# Shaping an antibody interface against NrdH-redoxin

The target is NrdH-redoxin from Actinomycetota: MTTGNDDGVVVYWRPGCVFCAALLTRLRFTKLRYTKVNIWKDPEAAAYVRSVADGNETVPTVTVAGEAMVNPSRKRVLEAVATRAPHLLPE

The starting antibody Fv, numbered sequentially along each chain: VH: QITLKESGPTLVKPTQTLTLTCTFSGFSLSTDYLDVSWIRQPPGKALEWLASIDYDGFTANNPSLKSRLTVTKDTSKNQVVLTMTNMDPVDTATYYCARYEQTPDTPGRMDIWGQGTLVTVSS VL: DIQMTQSPSSLSTSVGDRVTITCRASQDVDILLAWYQQKPGKAPKLLIYAAKNLASGVASRFSGSGSGTDFTFTISSLQPEDVATYFCQQSYDGPMTFGQGTKLEIK

This is the structural model for those sequences.
Amino acid sequence: MTTGNDDGVVVYWRPGCVFCAALLTRLRFTKLRYTKVNIWKDPEAAAYVRSVADGNETVPTVTVAGEAMVNPSRKRVLEAVATRAPHLLPE
Amino acid sequence: QITLKESGPTLVKPTQTLTLTCTFSGFSLSTDYLDVSWIRQPPGKALEWLASIDYDGFTANNPSLKSRLTVTKDTSKNQVVLTMTNMDPVDTATYYCARYEQTPDTPGRMDIWGQGTLVTVSS
Amino acid sequence: DIQMTQSPSSLSTSVGDRVTITCRASQDVDILLAWYQQKPGKAPKLLIYAAKNLASGVASRFSGSGSGTDFTFTISSLQPEDVATYFCQQSYDGPMTFGQGTKLEIK
Repeated sequence: MTTGNDDGVVVYWRPGCVFCAALLTRLRFTKLRYTKVNIWKDPEAAAYVRSVADGNETVPTVTVAGEAMVNPSRKRVLEAVATRAPHLLPE
Repeated sequence: QITLKESGPTLVKPTQTLTLTCTFSGFSLSTDYLDVSWIRQPPGKALEWLASIDYDGFTANNPSLKSRLTVTKDTSKNQVVLTMTNMDPVDTATYYCARYEQTPDTPGRMDIWGQGTLVTVSS
Repeated sequence: DIQMTQSPSSLSTSVGDRVTITCRASQDVDILLAWYQQKPGKAPKLLIYAAKNLASGVASRFSGSGSGTDFTFTISSLQPEDVATYFCQQSYDGPMTFGQGTKLEIK
């Protein structure tokens, strides 16, 4: 298993997703380190998103230390990082 | 009506620090999911993004300019301030401030620009 | 940094002609590409954002298309007031970067 309880931040996205674009732009200002995964080019990632989004490929979906949030705000992502992976917070 | 206007010195000597103020009206930088960006354009050359500050006070600077740039805001005065240290003649350019939107409805929309101010760096 | 390469660098054509300008990104920028018009001594004016969306108050003869790395800007029927420099800009990743511009003239 190459997936699961990462202590990082992963953003699942797809091309043309305006909600993905908005979230990723807002995250850029935070200096938060994260990995982006294009679910249209990664069948395992698409399957994972379906498993946490009620069978849908709903993006953006963000994991923080392996815990998923479907279409979260920047505030919710940062709160999750503060709780589950505080070492990734800037400064 | 939404406006932005750049103000500050038009002539700066090499090694001096440039301070430019962007004064805006018709929107608030505290509640509207907006940022203000600084962009410059040397005569006859392409535009170059310098720095941005968003509604939450987060900032981003062009890494090619590193620690030369500081951007701050004063929400009560509707102002964003750019400070650029160690000016050199190659920094001669027109400096703009512009409004950038970060919403799903308007991703990447930088629709309102100031008129620009030419800053000449010369001894 | 993501480099934006425009083609052509200049173009001279007639009123009523269709104008096409292309922009290529060195990396995938998804849909976060904008097109601007700039006249001498003036600030840039946003025409298109998010690859294809017409900005408020912009004439319908302007359009944009593309995603990823290859983008196209079109003026369906050139008007005299369209003489300007046009350039693209990405806001997807790293520093926002701008194309070098395409000067458009009427012969």

All structures and changes in binding described here are computed predictions, not measurements.

## The loops facing target Gly16, Phe19 and Arg74

The first design changes heavy-chain tyrosine 55 to lysine, light-chain aspartate 30 to serine and light-chain aspartate 93 to glutamate. The predicted outcome for target engagement is a loss. In the starting antibody, light-chain Asp30 rests against target Trp13 and Pro15 and hydrogen-bonds to the Gly16 backbone, while the other two positions only graze the target. Serine may be too short to do that job, though the variant has no reliable pose to check.

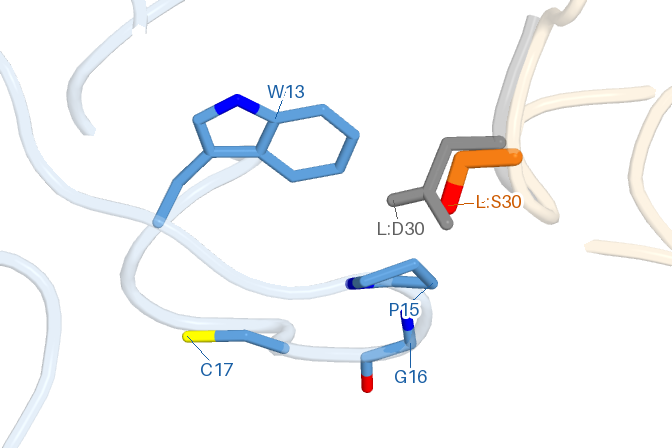
Light-chain aspartate 30 to serine, with the old side chain gray, the new one orange, and target Trp13, Pro15, Gly16 and Cys17 blue. These views use one predicted model apiece and draw its polar contacts as dashes; the text goes by what most predictions agree on, which may be fewer bonds.

The starting antibody, still the current lead, next takes three heavy-chain mutations: tyrosine 33 to glutamate, aspartate 54 to alanine and proline 104 to tryptophan. Its predicted affinity falls sharply. Alanine cannot keep the salt bridge from heavy-chain Asp54 to target Arg74, and tryptophan may crowd the proline's place against target Val18, Phe19 and Ala22. The new binding geometry is uncertain, so both explanations are inferences.

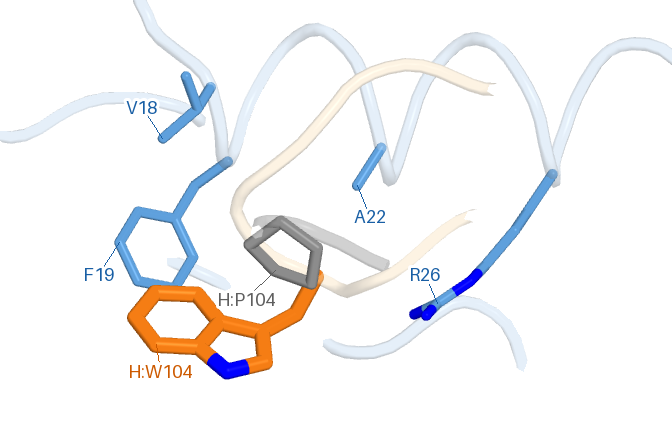
Heavy-chain proline 104 to tryptophan, near target Val18, Phe19 and Ala22.

After changing heavy-chain aspartate 56 to glutamate and light-chain isoleucine 31 to histidine, computed affinity decreases relative to the current lead. Heavy-chain Asp56 also pairs with target Arg74, and glutamate's extra carbon could misplace the charge. Histidine, meanwhile, adds polarity near target Gly16 and Val18. No dependable structure settles which matters.

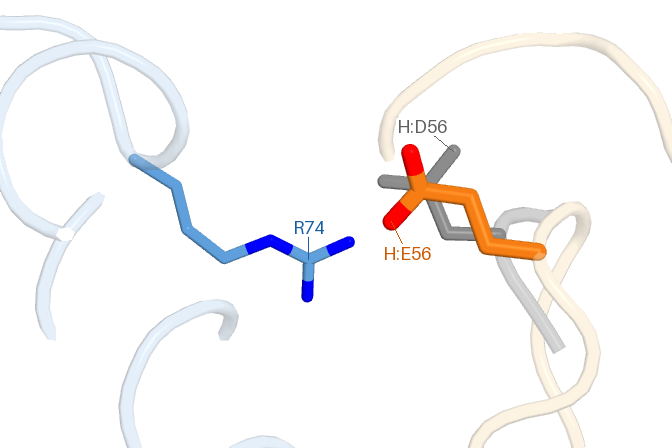
Heavy-chain aspartate 56 to glutamate, beside target Arg74.

## Around target Arg28 and Phe29

The short version for serine 52 to tyrosine, threonine 59 to glycine and proline 107 to glutamate, all heavy-chain mutations: much worse predicted binding. Heavy-chain Ser52 sits against target Phe29, where a tyrosine may not fit. Glycine could loosen the backbone that hydrogen-bonds to target Lys31, and glutamate puts a charge where proline met the hydrophobic target Val18. These ideas rest on the lead's structure, since the variant's is unresolved.

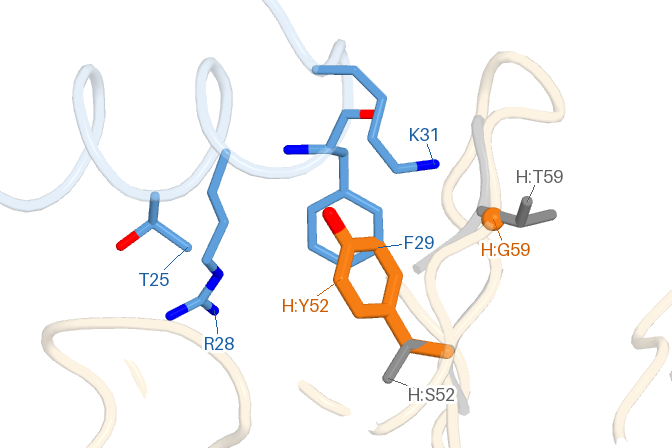
Heavy-chain serine 52 to tyrosine and threonine 59 to glycine, near target Phe29 and Lys31.

When heavy-chain threonine 59 to isoleucine, heavy-chain threonine 103 to valine and light-chain tyrosine 92 to arginine enter the current lead, modelled binding declines steeply. Light-chain Tyr92 hydrogen-bonds to target Lys36, with target Arg28 nearby. An arginine here would face two positive charges, making repulsion plausible, although no trustworthy pose emerges.

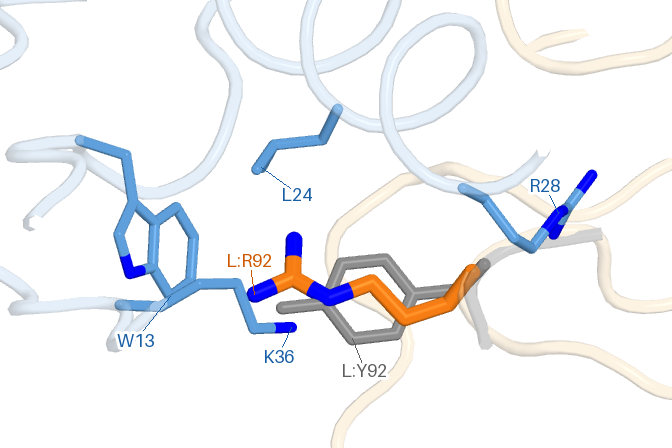
Light-chain tyrosine 92 to arginine, among target Trp13, Leu24, Arg28 and Lys36.

Heavy-chain serine 52 to threonine with light-chain tyrosine 92 to aspartate: essentially no predicted effect. Threonine keeps serine's contact with target Phe29. Light-chain Asp92 gives up the bond to target Lys36 and makes a backbone hydrogen bond to target Arg28, while heavy-chain Asp35 leaves target Phe29 for a salt bridge with Arg26. Gains and losses appear to cancel, and the lead is unchanged.

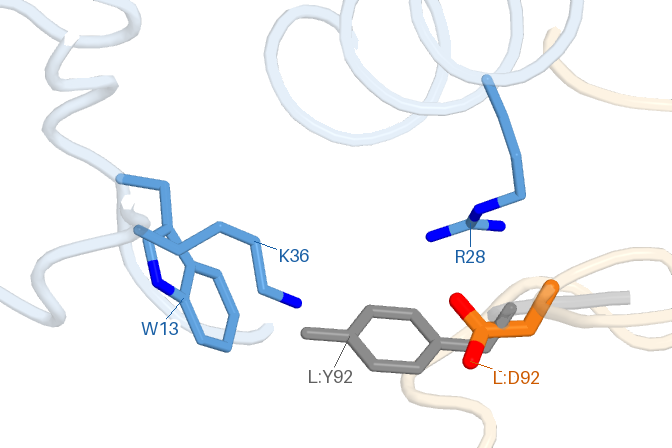
Light-chain tyrosine 92 to aspartate, with target Trp13, Arg28 and Lys36.

The next design combines heavy-chain isoleucine 53 to valine, heavy-chain aspartate 54 to serine and light-chain leucine 32 to isoleucine. The expected outcome is a loss of binding. Two swaps are conservative, although light-chain Leu32 does lean on target Ala21. Without a settled pose, the likeliest suspect is heavy-chain Ser54, which lacks the charge that paired with target Arg74.

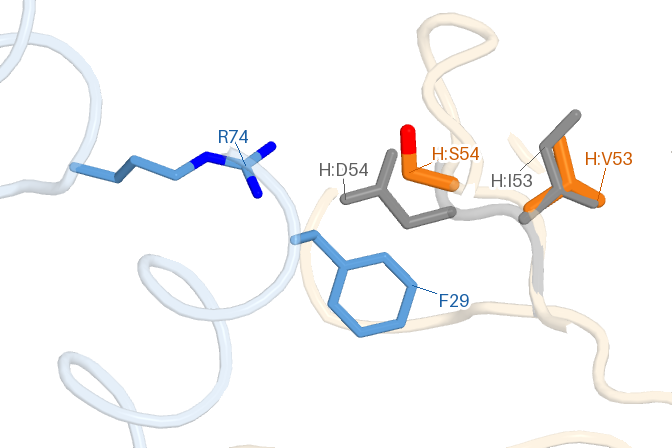
Heavy-chain aspartate 54 to serine and isoleucine 53 to valine, beside target Phe29 and Arg74.

## Along the target helix from Val18 to Phe29

Heavy-chain aspartate 54 to glycine, heavy-chain glutamine 102 to tyrosine and light-chain methionine 96 to tyrosine modify the lead, and its predicted affinity falls a long way. A salt bridge to target Arg74 is again removed. Heavy-chain Gln102 lies against target Thr25 and Arg26, and light-chain Met96 skims Arg28. The variant cannot be placed reliably, so the part played by either new ring is unknown.

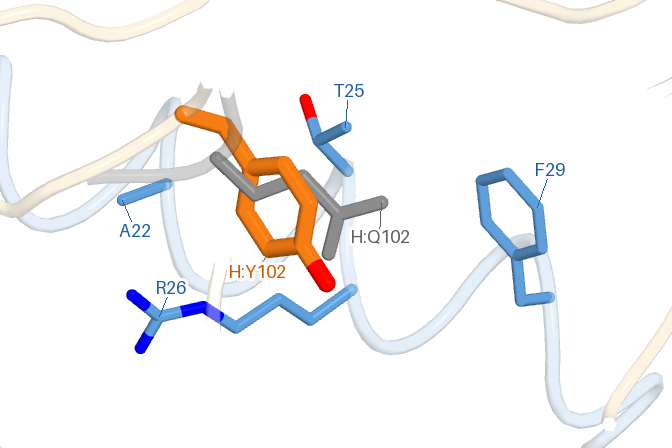
Heavy-chain glutamine 102 to tyrosine, near target Ala22, Thr25 and Arg26.

Following heavy-chain threonine 103 to asparagine, heavy-chain proline 104 to isoleucine and light-chain glycine 94 to aspartate, computed affinity is roughly maintained. Light-chain Asp94 gains a salt bridge to target Arg28, but heavy-chain Ile104 keeps only target Phe19, letting go of Val18 and Ala22. Heavy-chain position 103 stays peripheral. The new charge pair may simply offset the lost packing, and these mutations are not kept.

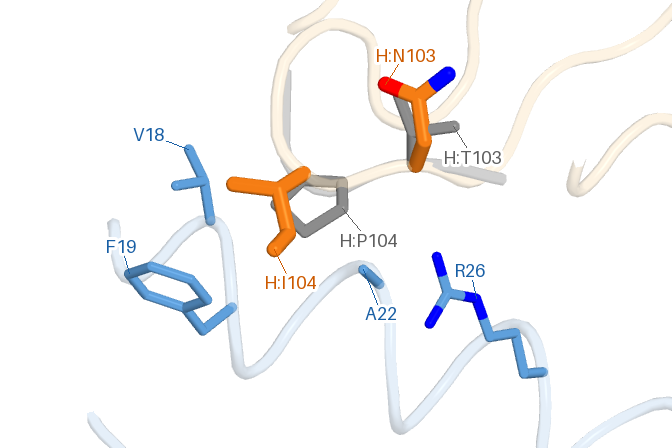
Heavy-chain proline 104 to isoleucine and threonine 103 to asparagine, with target Val18, Phe19 and Ala22.

The short version for heavy-chain glutamine 102 to phenylalanine with light-chain isoleucine 31 to phenylalanine: much better predicted binding. Heavy-chain Phe102 trades glutamine's packing on target Thr25 and Arg26 for Ala21 and Ala22. Light-chain Phe31 covers target Gly16, Cys17, Val18 and Ala21, a patch isoleucine hardly reached. Heavy-chain Asp35 also shifts from target Phe29 to pair with Arg26.

Glycine and alanine leave shallow surfaces that a flat ring can cover closely, which probably explains the gain, though the mutations share the credit. This design becomes the current lead.

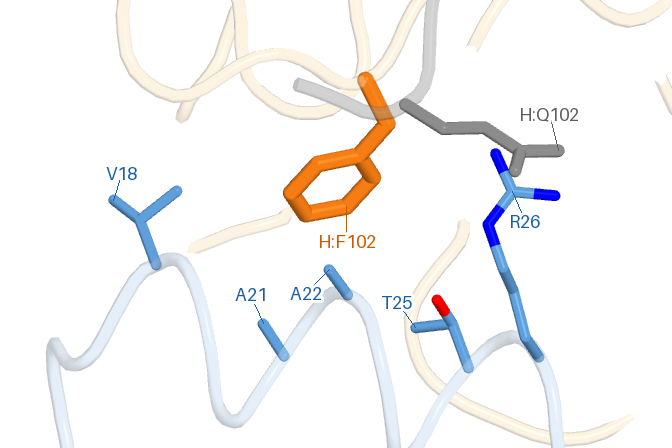
Heavy-chain glutamine 102 to phenylalanine, with target Ala21, Ala22, Thr25 and Arg26.

## Target Trp13, Leu24 and their neighbors

When heavy-chain aspartate 35 to glutamate, heavy-chain alanine 60 to tyrosine and light-chain tyrosine 92 to tryptophan are introduced, modelled binding improves. Light-chain Trp92 exchanges the hydrogen bond to target Lys36 for packing against Trp13, Ala21 and Leu24. Heavy-chain Tyr60 reaches target Arg28 as well as Phe29, and heavy-chain Glu35 settles on Phe29 in place of the Arg26 salt bridge. Burying more surface seems to outweigh the lost polar bonds, and all three mutations join the current lead.

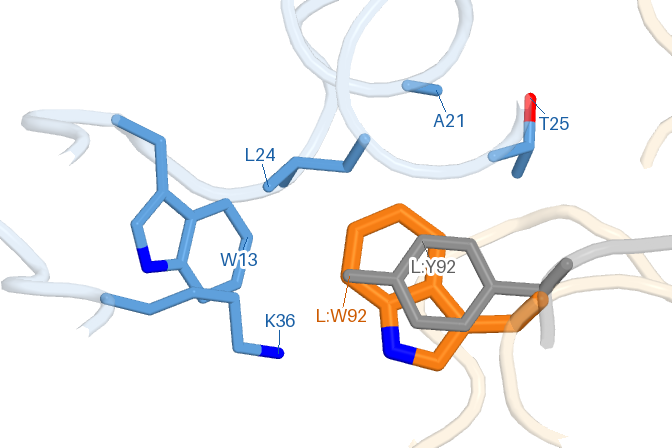
Light-chain tyrosine 92 to tryptophan, with target Trp13, Ala21, Leu24 and Lys36.

For heavy-chain tyrosine 33 to glutamine, heavy-chain proline 107 to phenylalanine and light-chain aspartate 93 to proline, the predicted outcome is a large loss. Heavy-chain position 33 stays marginal, while heavy-chain Phe107 gains contact with target Ala21, Ala22 and Thr25, and light-chain Pro93 with target Leu24 and Thr25. However, light-chain Ser91 and Gly94 lose their backbone hydrogen bonds to target Arg28, and light-chain Trp92 leaves target Ala21. Proline may be bending this loop out of shape, at a cost the extra packing cannot repay.

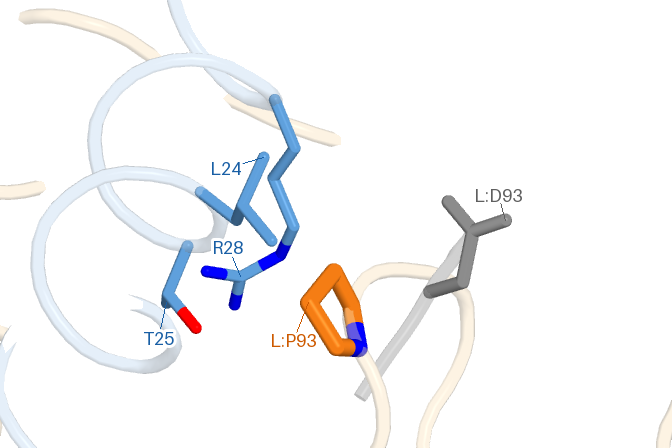
Light-chain aspartate 93 to proline, beside target Leu24, Thr25 and Arg28.

The current lead next takes heavy-chain tyrosine 55 to lysine and light-chain aspartate 30 to tyrosine, and its expected affinity falls sharply. Light-chain Tyr30 touches target Trp13 but gives up Pro15 and the bond to the Gly16 backbone. Heavy-chain Lys55 finds no stable partner, perhaps because target Arg26 and Arg74 repel it. Heavy-chain Glu35, Ser52 and Asp54 also come off target Phe29, with the acids turning to Arg26.

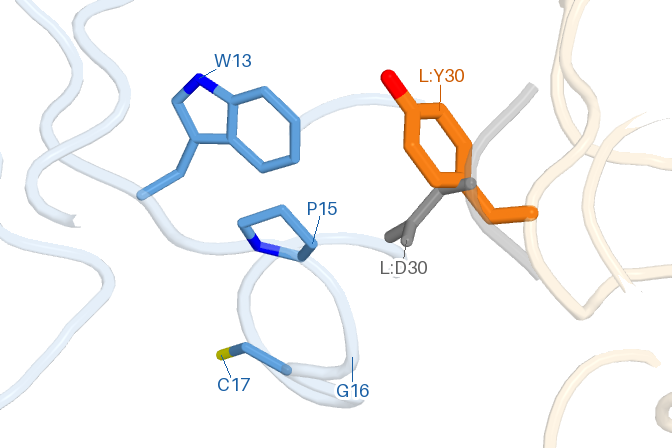
Light-chain aspartate 30 to tyrosine, near target Trp13, Pro15 and Gly16.

After heavy-chain glutamate 35 to isoleucine and light-chain tryptophan 92 to lysine, computed affinity decreases greatly. Lysine is a poor substitute for a broad ring against target Trp13, Ala21 and Leu24, and like the earlier arginine it brings positive charge near target Lys36. Isoleucine may also disturb the contact with target Phe29, but the pose is too uncertain to tell.

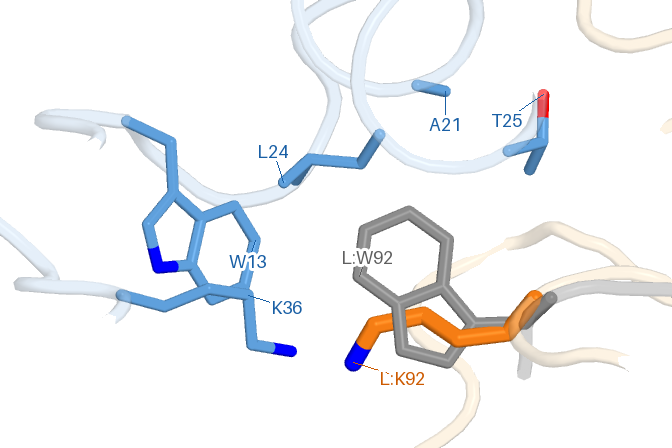
Light-chain tryptophan 92 to lysine, among target Trp13, Ala21, Leu24 and Lys36.

In brief, for heavy-chain threonine 103 to leucine with light-chain phenylalanine 31 to leucine: weaker binding is expected. Light-chain Leu31 still meets target Gly16 but misses Val18 and Ala21, suggesting that this patch needs a ring's breadth as well as hydrophobicity. Heavy-chain Leu103 loses a faint contact with target Val18, and the light-chain Ser91 bond to target Arg28 disappears, so the cause may be shared.

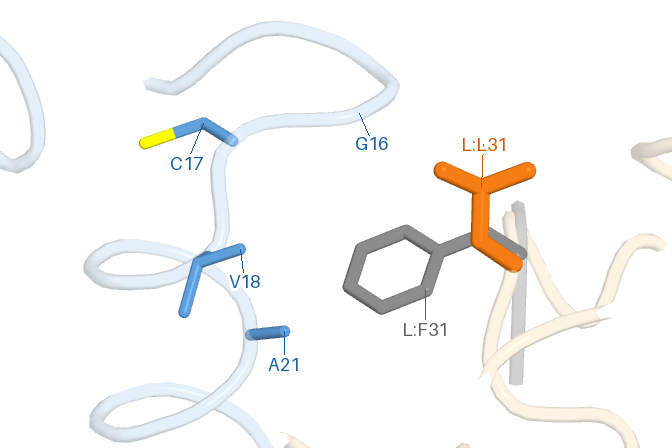
Light-chain phenylalanine 31 to leucine, with target Gly16, Val18 and Ala21.

When heavy-chain tyrosine 60 to alanine and light-chain tryptophan 92 to tyrosine restore two starting residues, predicted binding declines. Light-chain Tyr92 recovers its bond to target Lys36 but abandons the hydrophobic patch. Heavy-chain Ala60 touches only target Phe29, and light-chain Gly94 loses its bond to target Arg28. Because heavy-chain Glu35 is still present, at least one of the two larger residues appears to contribute, though this design cannot say which.

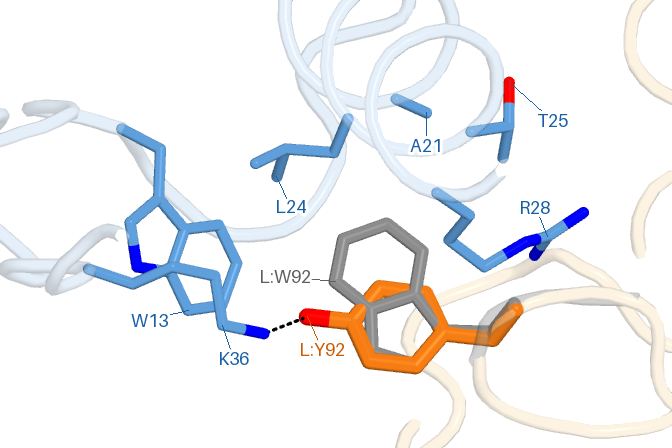
Light-chain tryptophan 92 to tyrosine, with target Trp13, Leu24, Arg28 and Lys36.

## The loops beside target Arg26 and Gly16

Heavy-chain tyrosine 55 to glutamate, heavy-chain threonine 59 to tryptophan and light-chain aspartate 30 to leucine: unfavorable for modelled binding. Heavy-chain Asp54, Glu55 and Asp56 all form salt bridges to target Arg26, while packing on target Phe29 thins and heavy-chain Trp59 finds no lasting contact. Light-chain Leu30 reaches target Trp13, but its side chain cannot hydrogen-bond to Gly16, a loss the new charge pairs may fail to cover.

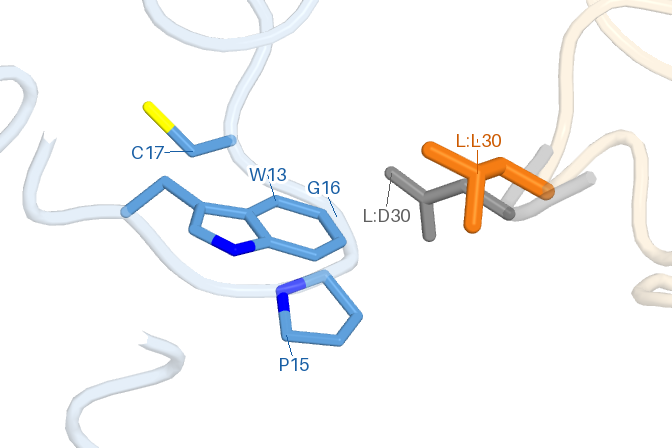
Light-chain aspartate 30 to leucine, near target Trp13, Pro15 and Gly16.

For heavy-chain tyrosine 33 to alanine with heavy-chain tyrosine 55 to aspartate, the predicted outcome is essentially no change, and the lead stands. Heavy-chain Ala33, like the tyrosine, only brushes target Arg26. Heavy-chain Asp55 and its acidic neighbors pair with that arginine, again at the expense of some packing on target Phe29. A similar shift thus carries no net cost here, which points to light-chain Leu30, or possibly heavy-chain Trp59, as the previous design's problem.

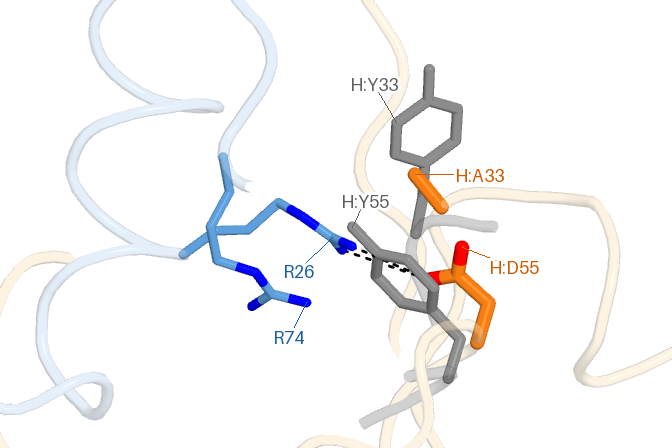
Heavy-chain tyrosine 55 to aspartate and tyrosine 33 to alanine, with target Arg26 and Arg74.

## The whole interface

The best design overall carries heavy-chain Glu35, Tyr60 and Phe102 together with light-chain Phe31 and Trp92. It is predicted to bind far better than the starting antibody, and its interface is modelled with confidence.

Its sequence: VH: QITLKESGPTLVKPTQTLTLTCTFSGFSLSTDYLEVSWIRQPPGKALEWLASIDYDGFTYNNPSLKSRLTVTKDTSKNQVVLTMTNMDPVDTATYYCARYEFTPDTPGRMDIWGQGTLVTVSS VL: DIQMTQSPSSLSTSVGDRVTITCRASQDVDFLLAWYQQKPGKAPKLLIYAAKNLASGVASRFSGSGSGTDFTFTISSLQPEDVATYFCQQSWDGPMTFGQGTKLEIK

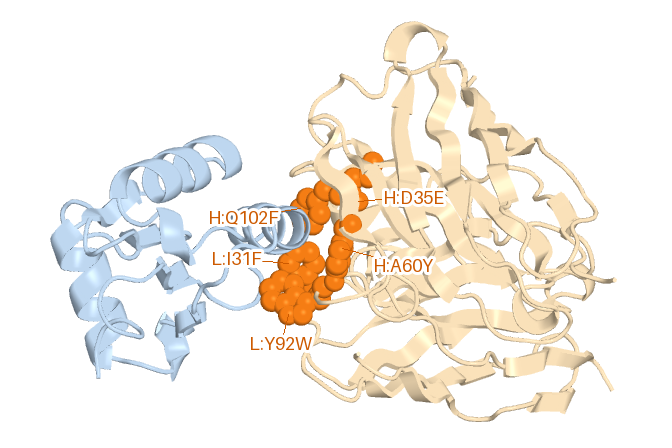
The final complex, with the target pale blue, the antibody pale orange and the side chains that differ from the start as orange spheres.

The predictions favor broad aromatic side chains around target Ala21: phenylalanine at heavy-chain 102 over Ala21 and Ala22, phenylalanine at light-chain 31 over Gly16, Val18 and Ala21, and tryptophan at light-chain 92 against Trp13, Ala21 and Leu24. Around target Phe29, they favor heavy-chain Phe58 and Tyr60, with a small residue at heavy-chain 52. Every mutation arrived in company, so these individual preferences are inferences.

They also favor keeping the polar anchors: heavy-chain Asp54 and Asp56 for target Arg74, light-chain Asp30 for the target Gly16 backbone, and the backbone of light-chain Ser91 and Gly94 for target Arg28. Extra salt bridges to target Arg26 or Arg28 bring no consistent predicted gain. The changes to avoid appear to be positive charge at light-chain 92 or heavy-chain 55, a bulky ring at heavy-chain 52 or 104, and proline at light-chain 93.